Side-chain swaps in an antibody Fv directed at HmoA

The target is the heme-degrading monooxygenase HmoA from Actinomycetes: MITLVNKVTVTGDLAEFERAHSAVAEFMRVQPGARRFQLLRSAEDPTVFVEVAEWESRDHHARALAAPGFYERAGVMRSLAEFERAMYDVVRTEEPSSGA

The starting Fv, with VH and VL each numbered sequentially, is: VH: QVQLLESGGKLVKPGGSLRLSCAASGFTSDDVAMIWIRQAPGKGLEWISYIQLDVDYPIYADSLMGRFTISRDNAKNSLYLQMNSLRTEDTAVYYCARQVLKKDPGGPYVVFIDHWGQGTLVTVSS VL: DIVMTQSPLSLPVTPGEPASISCRSSQSLLSDDGKLYLEWYLQKPGQSPQLLIYLGSNRYSGVPDRFSGSGSGTDFTLKISRVEAEDAGVYYCMQRFQIPYTFGGGTKVEIK

Structure prediction before any mutation:
Amino acid sequence: MITLVNKVTVTGDLAEFERAHSAVAEFMRVQPGARRFQLLRSAEDPTVFVEVAEWESRDHHARALAAPGFYERAGVMRSLAEFERAMYDVVRTEEPSSGA
Amino acid sequence: QVQLLESGGKLVKPGGSLRLSCAASGFTSDDVAMIWIRQAPGKGLEWISYIQLDVDYPIYADSLMGRFTISRDNAKNSLYLQMNSLRTEDTAVYYCARQVLKKDPGGPYVVFIDHWGQGTLVTVSS
Amino acid sequence: DIVMTQSPLSLPVTPGEPASISCRSSQSLLSDDGKLYLEWYLQKPGQSPQLLIYLGSNRYSGVPDRFSGSGSGTDFTLKISRVEAEDAGVYYCMQRFQIPYTFGGGTKVEIK
């Protein structure tokens, strides 16, 4: 299990970015090894988003990027925003206490 | 503008090792991946590996059987192919190539391999 | 792996005459986006391959309009309307539909 965290700063039209991101997300969620994807918007700056994407492995993610149509879709999205991404391993998950 | 230069090809005995380099210049944000492709003498082309520039994770052809490893030196814009346990069937010209994302005026974004280096010859023979 | 089969293996042509090269894939290269993930390359003697056609029918920048690509799902054709001496070399089709990317065996075009 690997988690991609991708900070996105939209520099173009926000509505167009949201449509372009939706097209990429639709493509990626059917790729082998795709897990849960979340797109978070900053409460303080509506042009800033964070994508948190879970994949079964780095190999699955790399193969999804290499799949036909990924970069062709992502090109529109990349023209509308700046991206800063990194991969993370989950160190710890804390569940809420039940009934304490 | 973009220049790719492979180096390190030479004569090596079976079972030996060799590291190839691909030095790149003129890269832009449009460059999305680097690819190693080889061509045995008088034969066709064979894809052997692929690495996206932004994730630094290589994908290899199954035919390599774990004998080849890619690494990058981002400071020098260089890609390396470490080849181990070389066999006579690994004799080939080795090319590096780049994959780019482009948008034609009025058209969609497209991805293709637009530039290949000159190649470097690896000969595996006793 | 997707097998790419080219024909003919060798194609002697007279300058000024048309040429046609066939490529067949073992499975459809048509993606859900409606695009055909096939490329054509020319390798001139002593040179590295150069891109001619991408996505089945699009000419790469600087490629003369005498080159045209066409095809459907599994059957693809590269045509040269009037062959010139500089067109000599080995032509390869390549699928970019899935890893591993695979090439046809090549078609050697020779000028008579």

All structures and outcomes here are computed, and none has been confirmed by experiment.

1. The first trial combines VH Val55→Ile in CDR-H2 with VH Val111→Thr in CDR-H3. Val55 touches target Leu65 and makes a backbone hydrogen bond to Arg58, while Val111 rests against target Tyr71 and Glu72. Introduced into the starting design, the swaps produce a predicted gain in binding, and the variant becomes the parent. Ile55 covers Ala62 and Leu65, and Thr111 hydrogen-bonds to Glu72, which loses its salt bridge with VL Arg96. Added nonpolar contact and a hydroxyl beside an acid could each help.

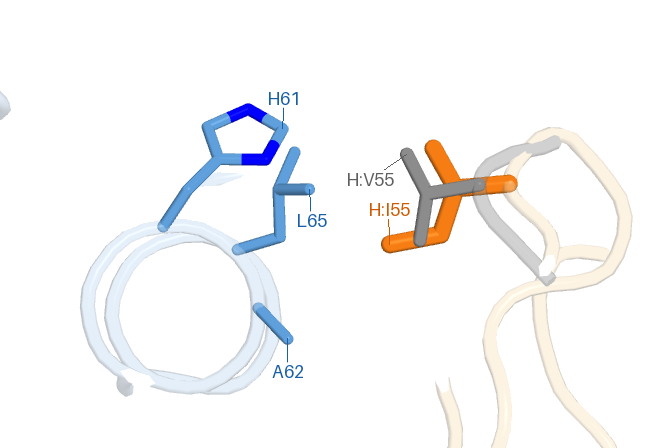
VH Val55→Ile near target His61, Ala62 and Leu65, with the old side chain gray, the new one orange and target residues blue. In every panel, a dashed line is a polar contact in that particular model; a bond that most other predictions lack is treated as absent in the text.

2. Two changes are made: VH Asp54→Arg, where aspartate pairs with target Arg85, and VL Tyr37→Phe, where tyrosine contacts target Pro68 and hydrogen-bonds to Glu72. The predicted outcome is a decline in binding. Arg54 gives up the salt bridge and lies against the like charge of Arg78, while Phe37 keeps only Pro68. Repulsion and the missing hydroxyl may both contribute.

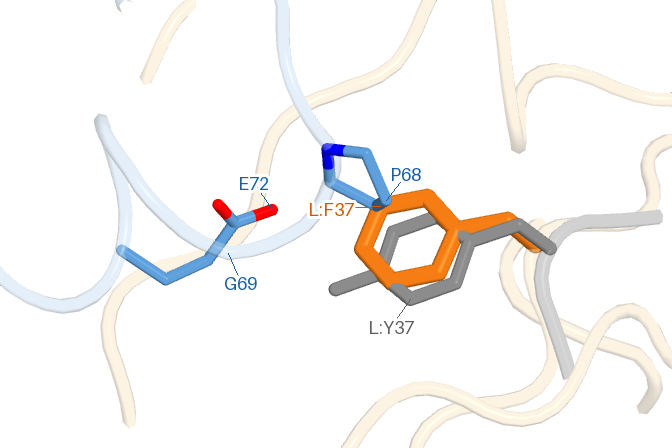
VL Tyr37→Phe near target Pro68, Gly69 and Glu72.

3. VH Tyr109→Leu and VH Val110→Trp alter CDR-H3, where Tyr109 lies across target Glu72, Gly75 and Val76, and Val110 grazes Glu72. The modelled interaction loses much of the parent's strength. Trp110 presses against Glu72, but Leu109 hardly reaches the helix. A flat ring probably suits the shallow surface at Gly75, although the bulky tryptophan may share responsibility.

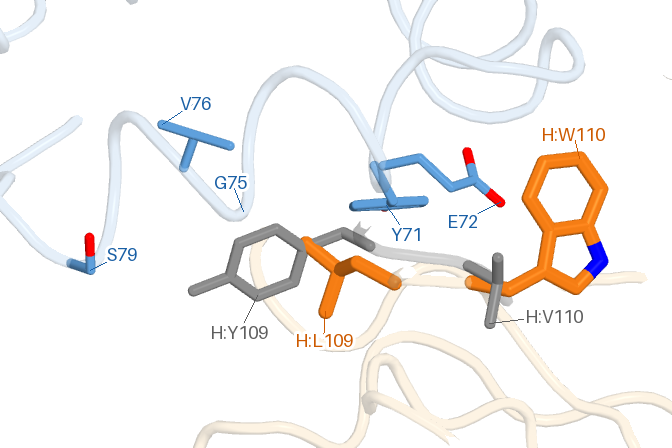
VH Tyr109→Leu and Val110→Trp near target Glu72, Gly75 and Val76.

4. VH Asp54→Glu lengthens the acid that pairs with Arg85 on a target strand. With this swap, predicted affinity stays about where it was, and the parent is retained. Glutamate preserves the salt bridge and adds packing against Arg85, so extra reach alone seems to offer little.

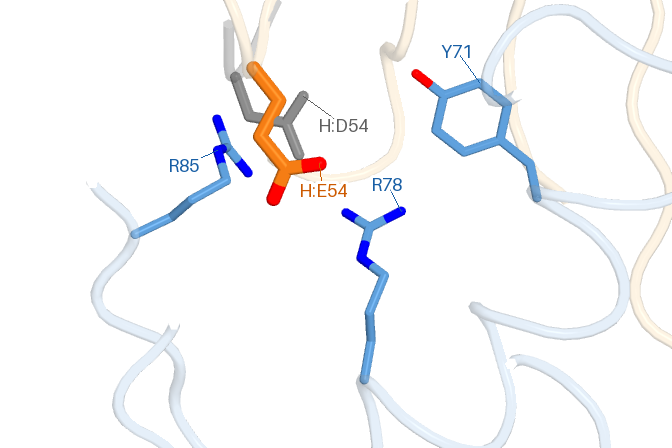
VH Asp54→Glu near target Tyr71, Arg78 and Arg85.

5. VH Asp54→Glu is now paired with VH Gln52→Val. Asp54 pairs with target Arg85, and Gln52 touches target Leu65 and Tyr71 while hydrogen-bonding to the Ala62 backbone. The modelled interface is plausibly more stable, and both swaps pass into the new parent. Val52 sits on Ala62 and Leu65. Glu54 now lies against Leu65 and Tyr71, hydrogen-bonds to Tyr71, and forms salt bridges with Arg78 and Arg85. Since glutamate alone is neutral, the smaller valine may be giving it room to settle.

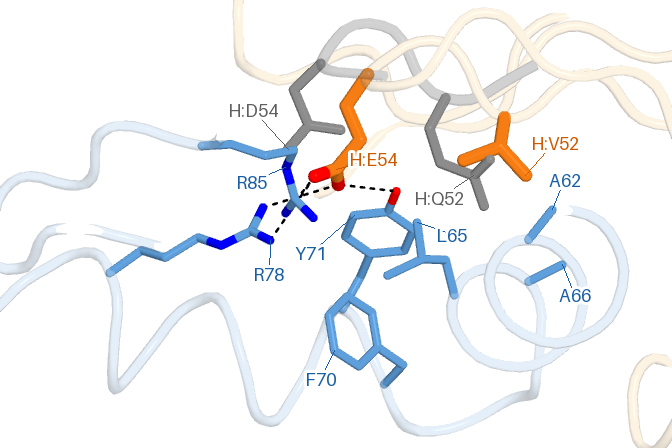
VH Gln52→Val and Asp54→Glu near target Ala62, Leu65, Tyr71, Arg78 and Arg85.

6. VH Tyr50→Asn replaces a ring resting on target Ala66, and VL Arg96→Ser shortens a side chain that brushes target Pro68. Together they strongly disfavor predicted binding. No reliable binding arrangement emerges, so the new contacts are unknown. Removing two large side chains may leave the interface poorly supported.

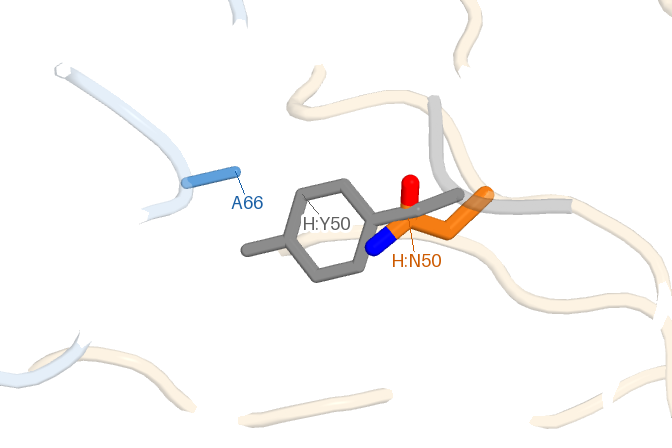
VH Tyr50→Asn near target Ala66, with the variant laid onto the parent's pose.

7. VH Lys102→Arg and VH Gly106→Ser change CDR-H3 positions that have no lasting contact with the target. Introduced into the parent, they produce no net change in predicted binding and are not kept. Neither new residue engages the target, which probably explains the indifference.

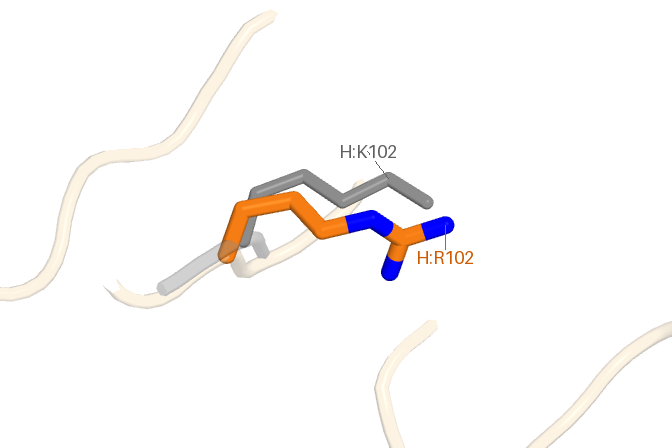
VH Lys102→Arg, with no target residue close enough to be drawn.

8. The next changes are VH Tyr109→Phe, at the ring covering target Glu72, Gly75 and Val76, and VL Asp33→Gln, which barely reaches target Gly69 and Arg73. The predicted outcome is essentially no change, and the parent stands. Phe109 covers the same residues, and Gln33 leans on Arg73. Read alongside trial 3, this suggests that the ring at VH 109 matters more than its hydroxyl.

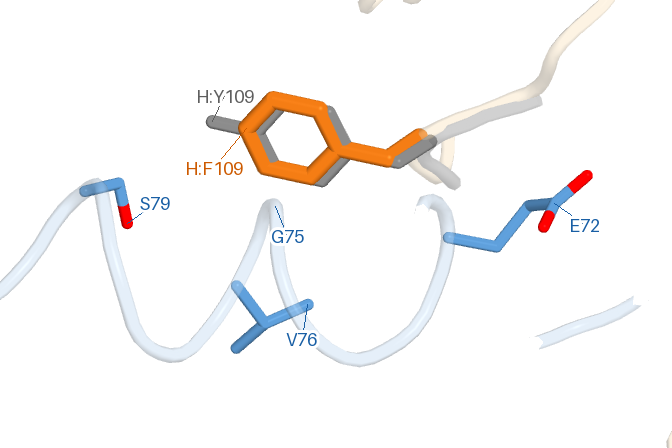
VH Tyr109→Phe near target Glu72, Gly75 and Val76.

9. VH Glu54→Gly removes the side chain engaging target Leu65, Tyr71, Arg78 and Arg85, while VL Tyr101→Ile replaces one that skims target Ala66. The variant's predicted interaction loses strength against the parent. Gly54 offers only a backbone hydrogen bond to Arg85, and Ile101 has no steady partner. Losing the acid's salt bridges and packing is the likelier cause, though it is not isolated.

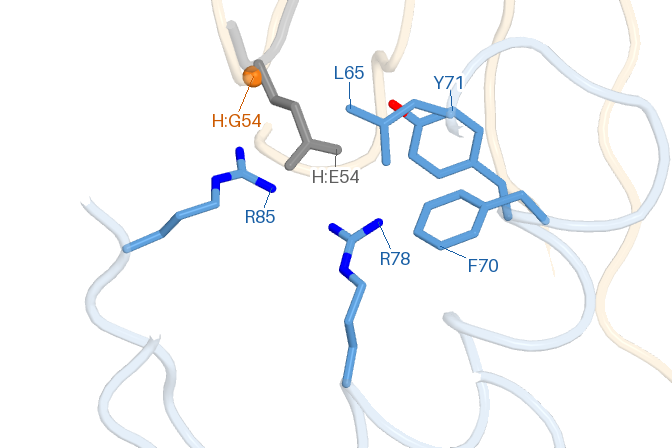
VH Glu54→Gly near target Leu65, Tyr71, Arg78 and Arg85.

10. VH Val32→Pro alters a CDR-H1 residue resting on target Tyr71. With this swap, predicted affinity rises, and the variant becomes the parent. Proline touches the same tyrosine, so the contacts do not explain the gain. Its ring restricts the backbone and may hold the loop in a favorable shape.

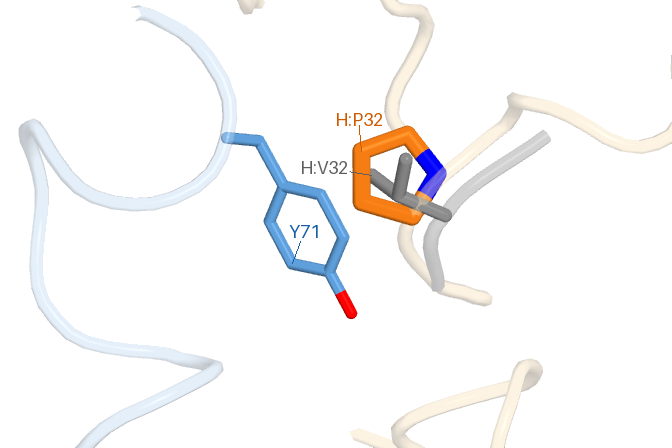
VH Val32→Pro beside target Tyr71.

11. VH Pro32→Val restores the earlier neighbor of target Tyr71, and VH Tyr50→Gln replaces the ring on target Ala66. The modelled interface is plausibly less stable. Val32 still meets Tyr71, but Gln50 scarcely reaches Ala66, and VH Glu54 loses its packing on Leu65 and Tyr71. Undoing trial 10 could account for a decline by itself, leaving the cost of glutamine uncertain.

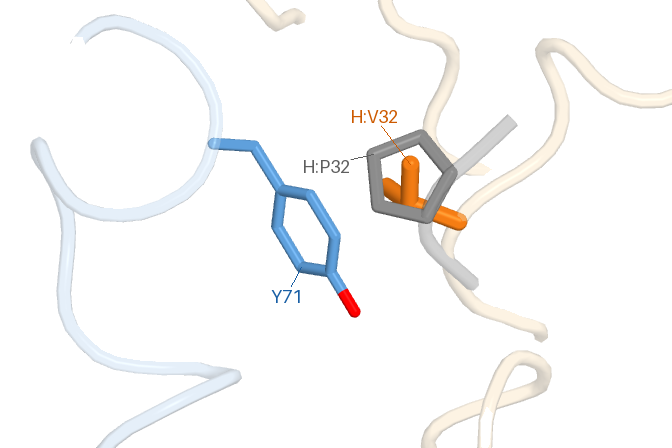
VH Pro32→Val beside target Tyr71.

12. VH Gln99→Leu changes a residue with no steady target partner, and VL Phe97→Ile one that only brushes target Pro68. The pair has a neutral influence on predicted binding and is not adopted. The replacements remain equally peripheral, so their nonpolar surface probably finds little to cover.

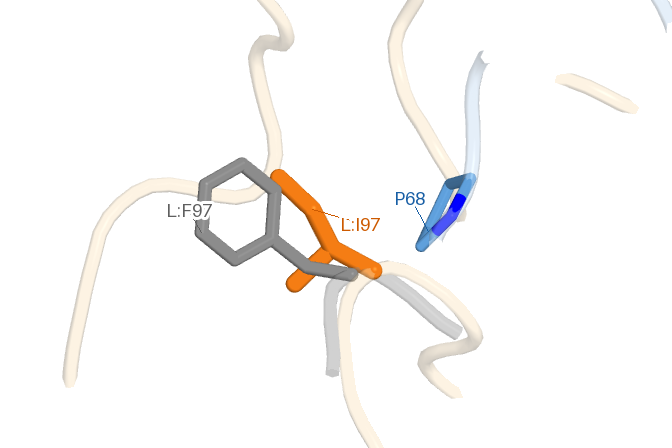
VL Phe97→Ile near target Pro68.

13. VH Tyr57→Ser accompanies VH Thr111→Arg. Tyr57 spans target Arg58, Asp59 and Ala62 and hydrogen-bonds to Asp59, while Thr111 hydrogen-bonds to target Glu72. Introduced into the parent, the swaps produce a large loss in predicted binding. Ser57 barely reaches Ala62. Arg111 forms a salt bridge with Glu72 and hydrogen-bonds to the Ala66 and Ala67 backbone, yet these additions apparently cannot replace the tyrosine's coverage and the threonine's close fit.

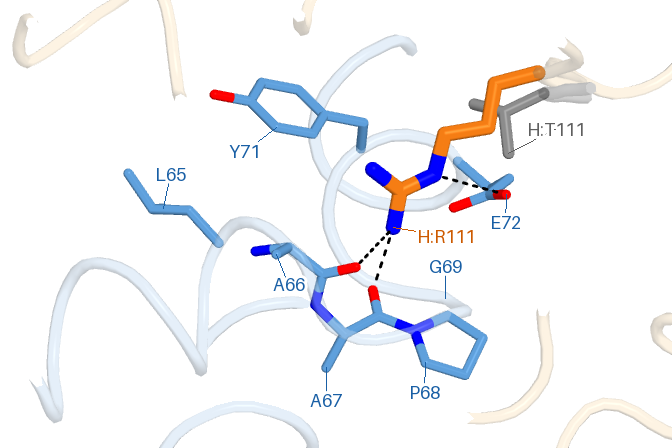
VH Thr111→Arg near target Ala66, Ala67, Tyr71 and Glu72.

14. A single change, VL Ser31→Thr, is made where CDR-L1 grazes target Pro68. The predicted outcome is no appreciable change, and the parent is kept. Threonine sits more fully on Pro68, and VL Asp33 gains a salt bridge with target Arg73. Such contacts at the rim may be too exposed to add much.

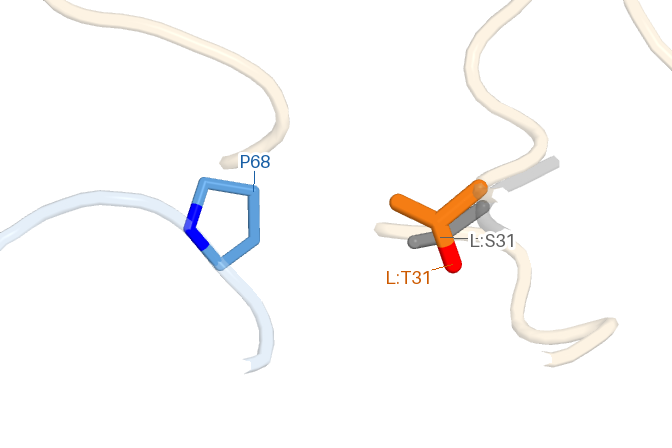
VL Ser31→Thr beside target Pro68.

15. VH Ile55→Pro and VH Tyr57→Arg both face one target helix, Ile55 covering His61, Ala62 and Leu65, and Tyr57 covering Arg58, Asp59 and Ala62. The modelled interaction is far weaker than the parent's. Pro55 retains only His61, and Arg57 pairs with Asp59 but approaches the positive Arg58. VH Glu54 also loses Leu65 and Tyr71. Repulsion and a distorted CDR-H2 are both plausible causes.

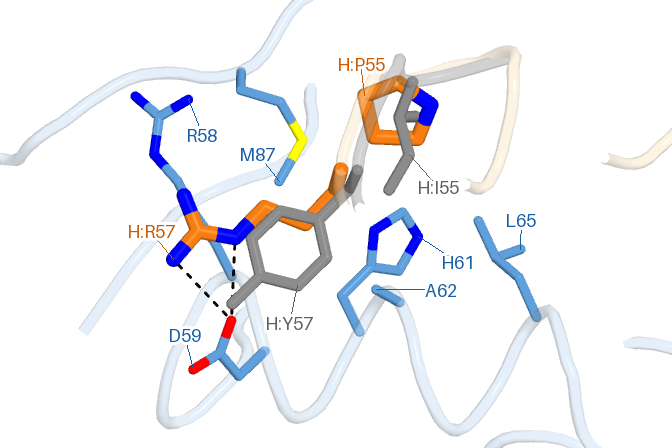
VH Ile55→Pro and Tyr57→Arg near target Arg58, Asp59, His61, Ala62 and Leu65.

16. VH Pro32→Gln puts a flexible, polar side chain at the contact with target Tyr71. With this swap, predicted affinity falls. Glutamine still touches Tyr71, but VH Glu54 no longer lies against Leu65 and Tyr71. Proline outperforms both valine and glutamine here, possibly by keeping the surrounding contacts in place.

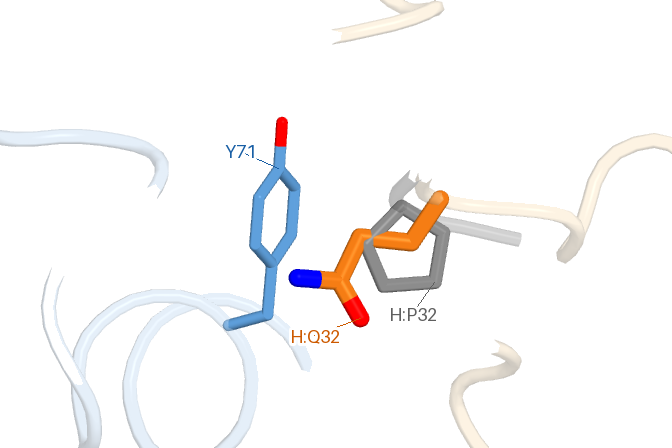
VH Pro32→Gln beside target Tyr71.

17. VH Ile55→His replaces the cover over target His61, Ala62 and Leu65, and VH Thr111→Lys replaces the hydrogen-bond partner of target Glu72. The modelled interface is plausibly much less stable. His55 shifts toward Arg58, His61 and Met87, leaving Ala62 and Leu65. Lys111 touches Tyr71 and Glu72 but hydrogen-bonds to the Ala66 backbone instead of Glu72. Poorer fit at either position could explain the loss.

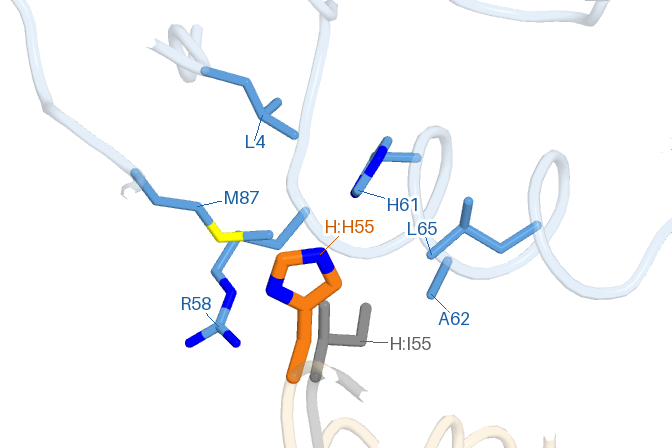
VH Ile55→His near target Arg58, His61, Ala62, Leu65 and Met87.

The best design overall comes from trial 10. It carries VH Val32→Pro, Gln52→Val, Asp54→Glu, Val55→Ile and Val111→Thr, with VL unchanged, and is predicted to bind far better than the start, through a confidently modelled interface.

Its sequence is: VH: QVQLLESGGKLVKPGGSLRLSCAASGFTSDDPAMIWIRQAPGKGLEWISYIVLEIDYPIYADSLMGRFTISRDNAKNSLYLQMNSLRTEDTAVYYCARQVLKKDPGGPYVTFIDHWGQGTLVTVSS VL: DIVMTQSPLSLPVTPGEPASISCRSSQSLLSDDGKLYLEWYLQKPGQSPQLLIYLGSNRYSGVPDRFSGSGSGTDFTLKISRVEAEDAGVYYCMQRFQIPYTFGGGTKVEIK

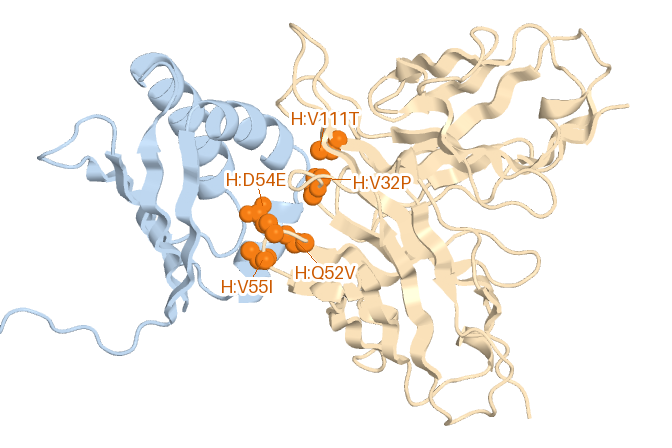
The whole final complex, with the target pale blue, the binder pale orange and side chains that differ from the start shown as orange spheres.

The predictions favor an interface carried mainly by VH across two target helices. Target Ala62 and Leu65 suit aliphatic side chains, Val52 and Ile55 in VH, while target Tyr71 suits proline at VH 32. Target Arg78 and Arg85 call for an acid at VH 54, with glutamate paying off alongside Val52. Target Glu72 suits a short hydrogen-bond donor, VH Thr111. Aromatic rings supply broad coverage: VH Tyr50 on target Ala66, VH Tyr57 over target Arg58 and Asp59, tyrosine or phenylalanine at VH 109 over target Gly75 and Val76, and VL Tyr37 on target Pro68.

The predictions argue against replacing these rings with smaller side chains, placing positive charge beside target Arg58 or Arg78, putting proline or histidine at VH 55, and putting long basic residues at VH 111. These warnings rest on paired swaps, so individual costs remain uncertain. Swaps at the rim, or away from the target, offer little predicted benefit.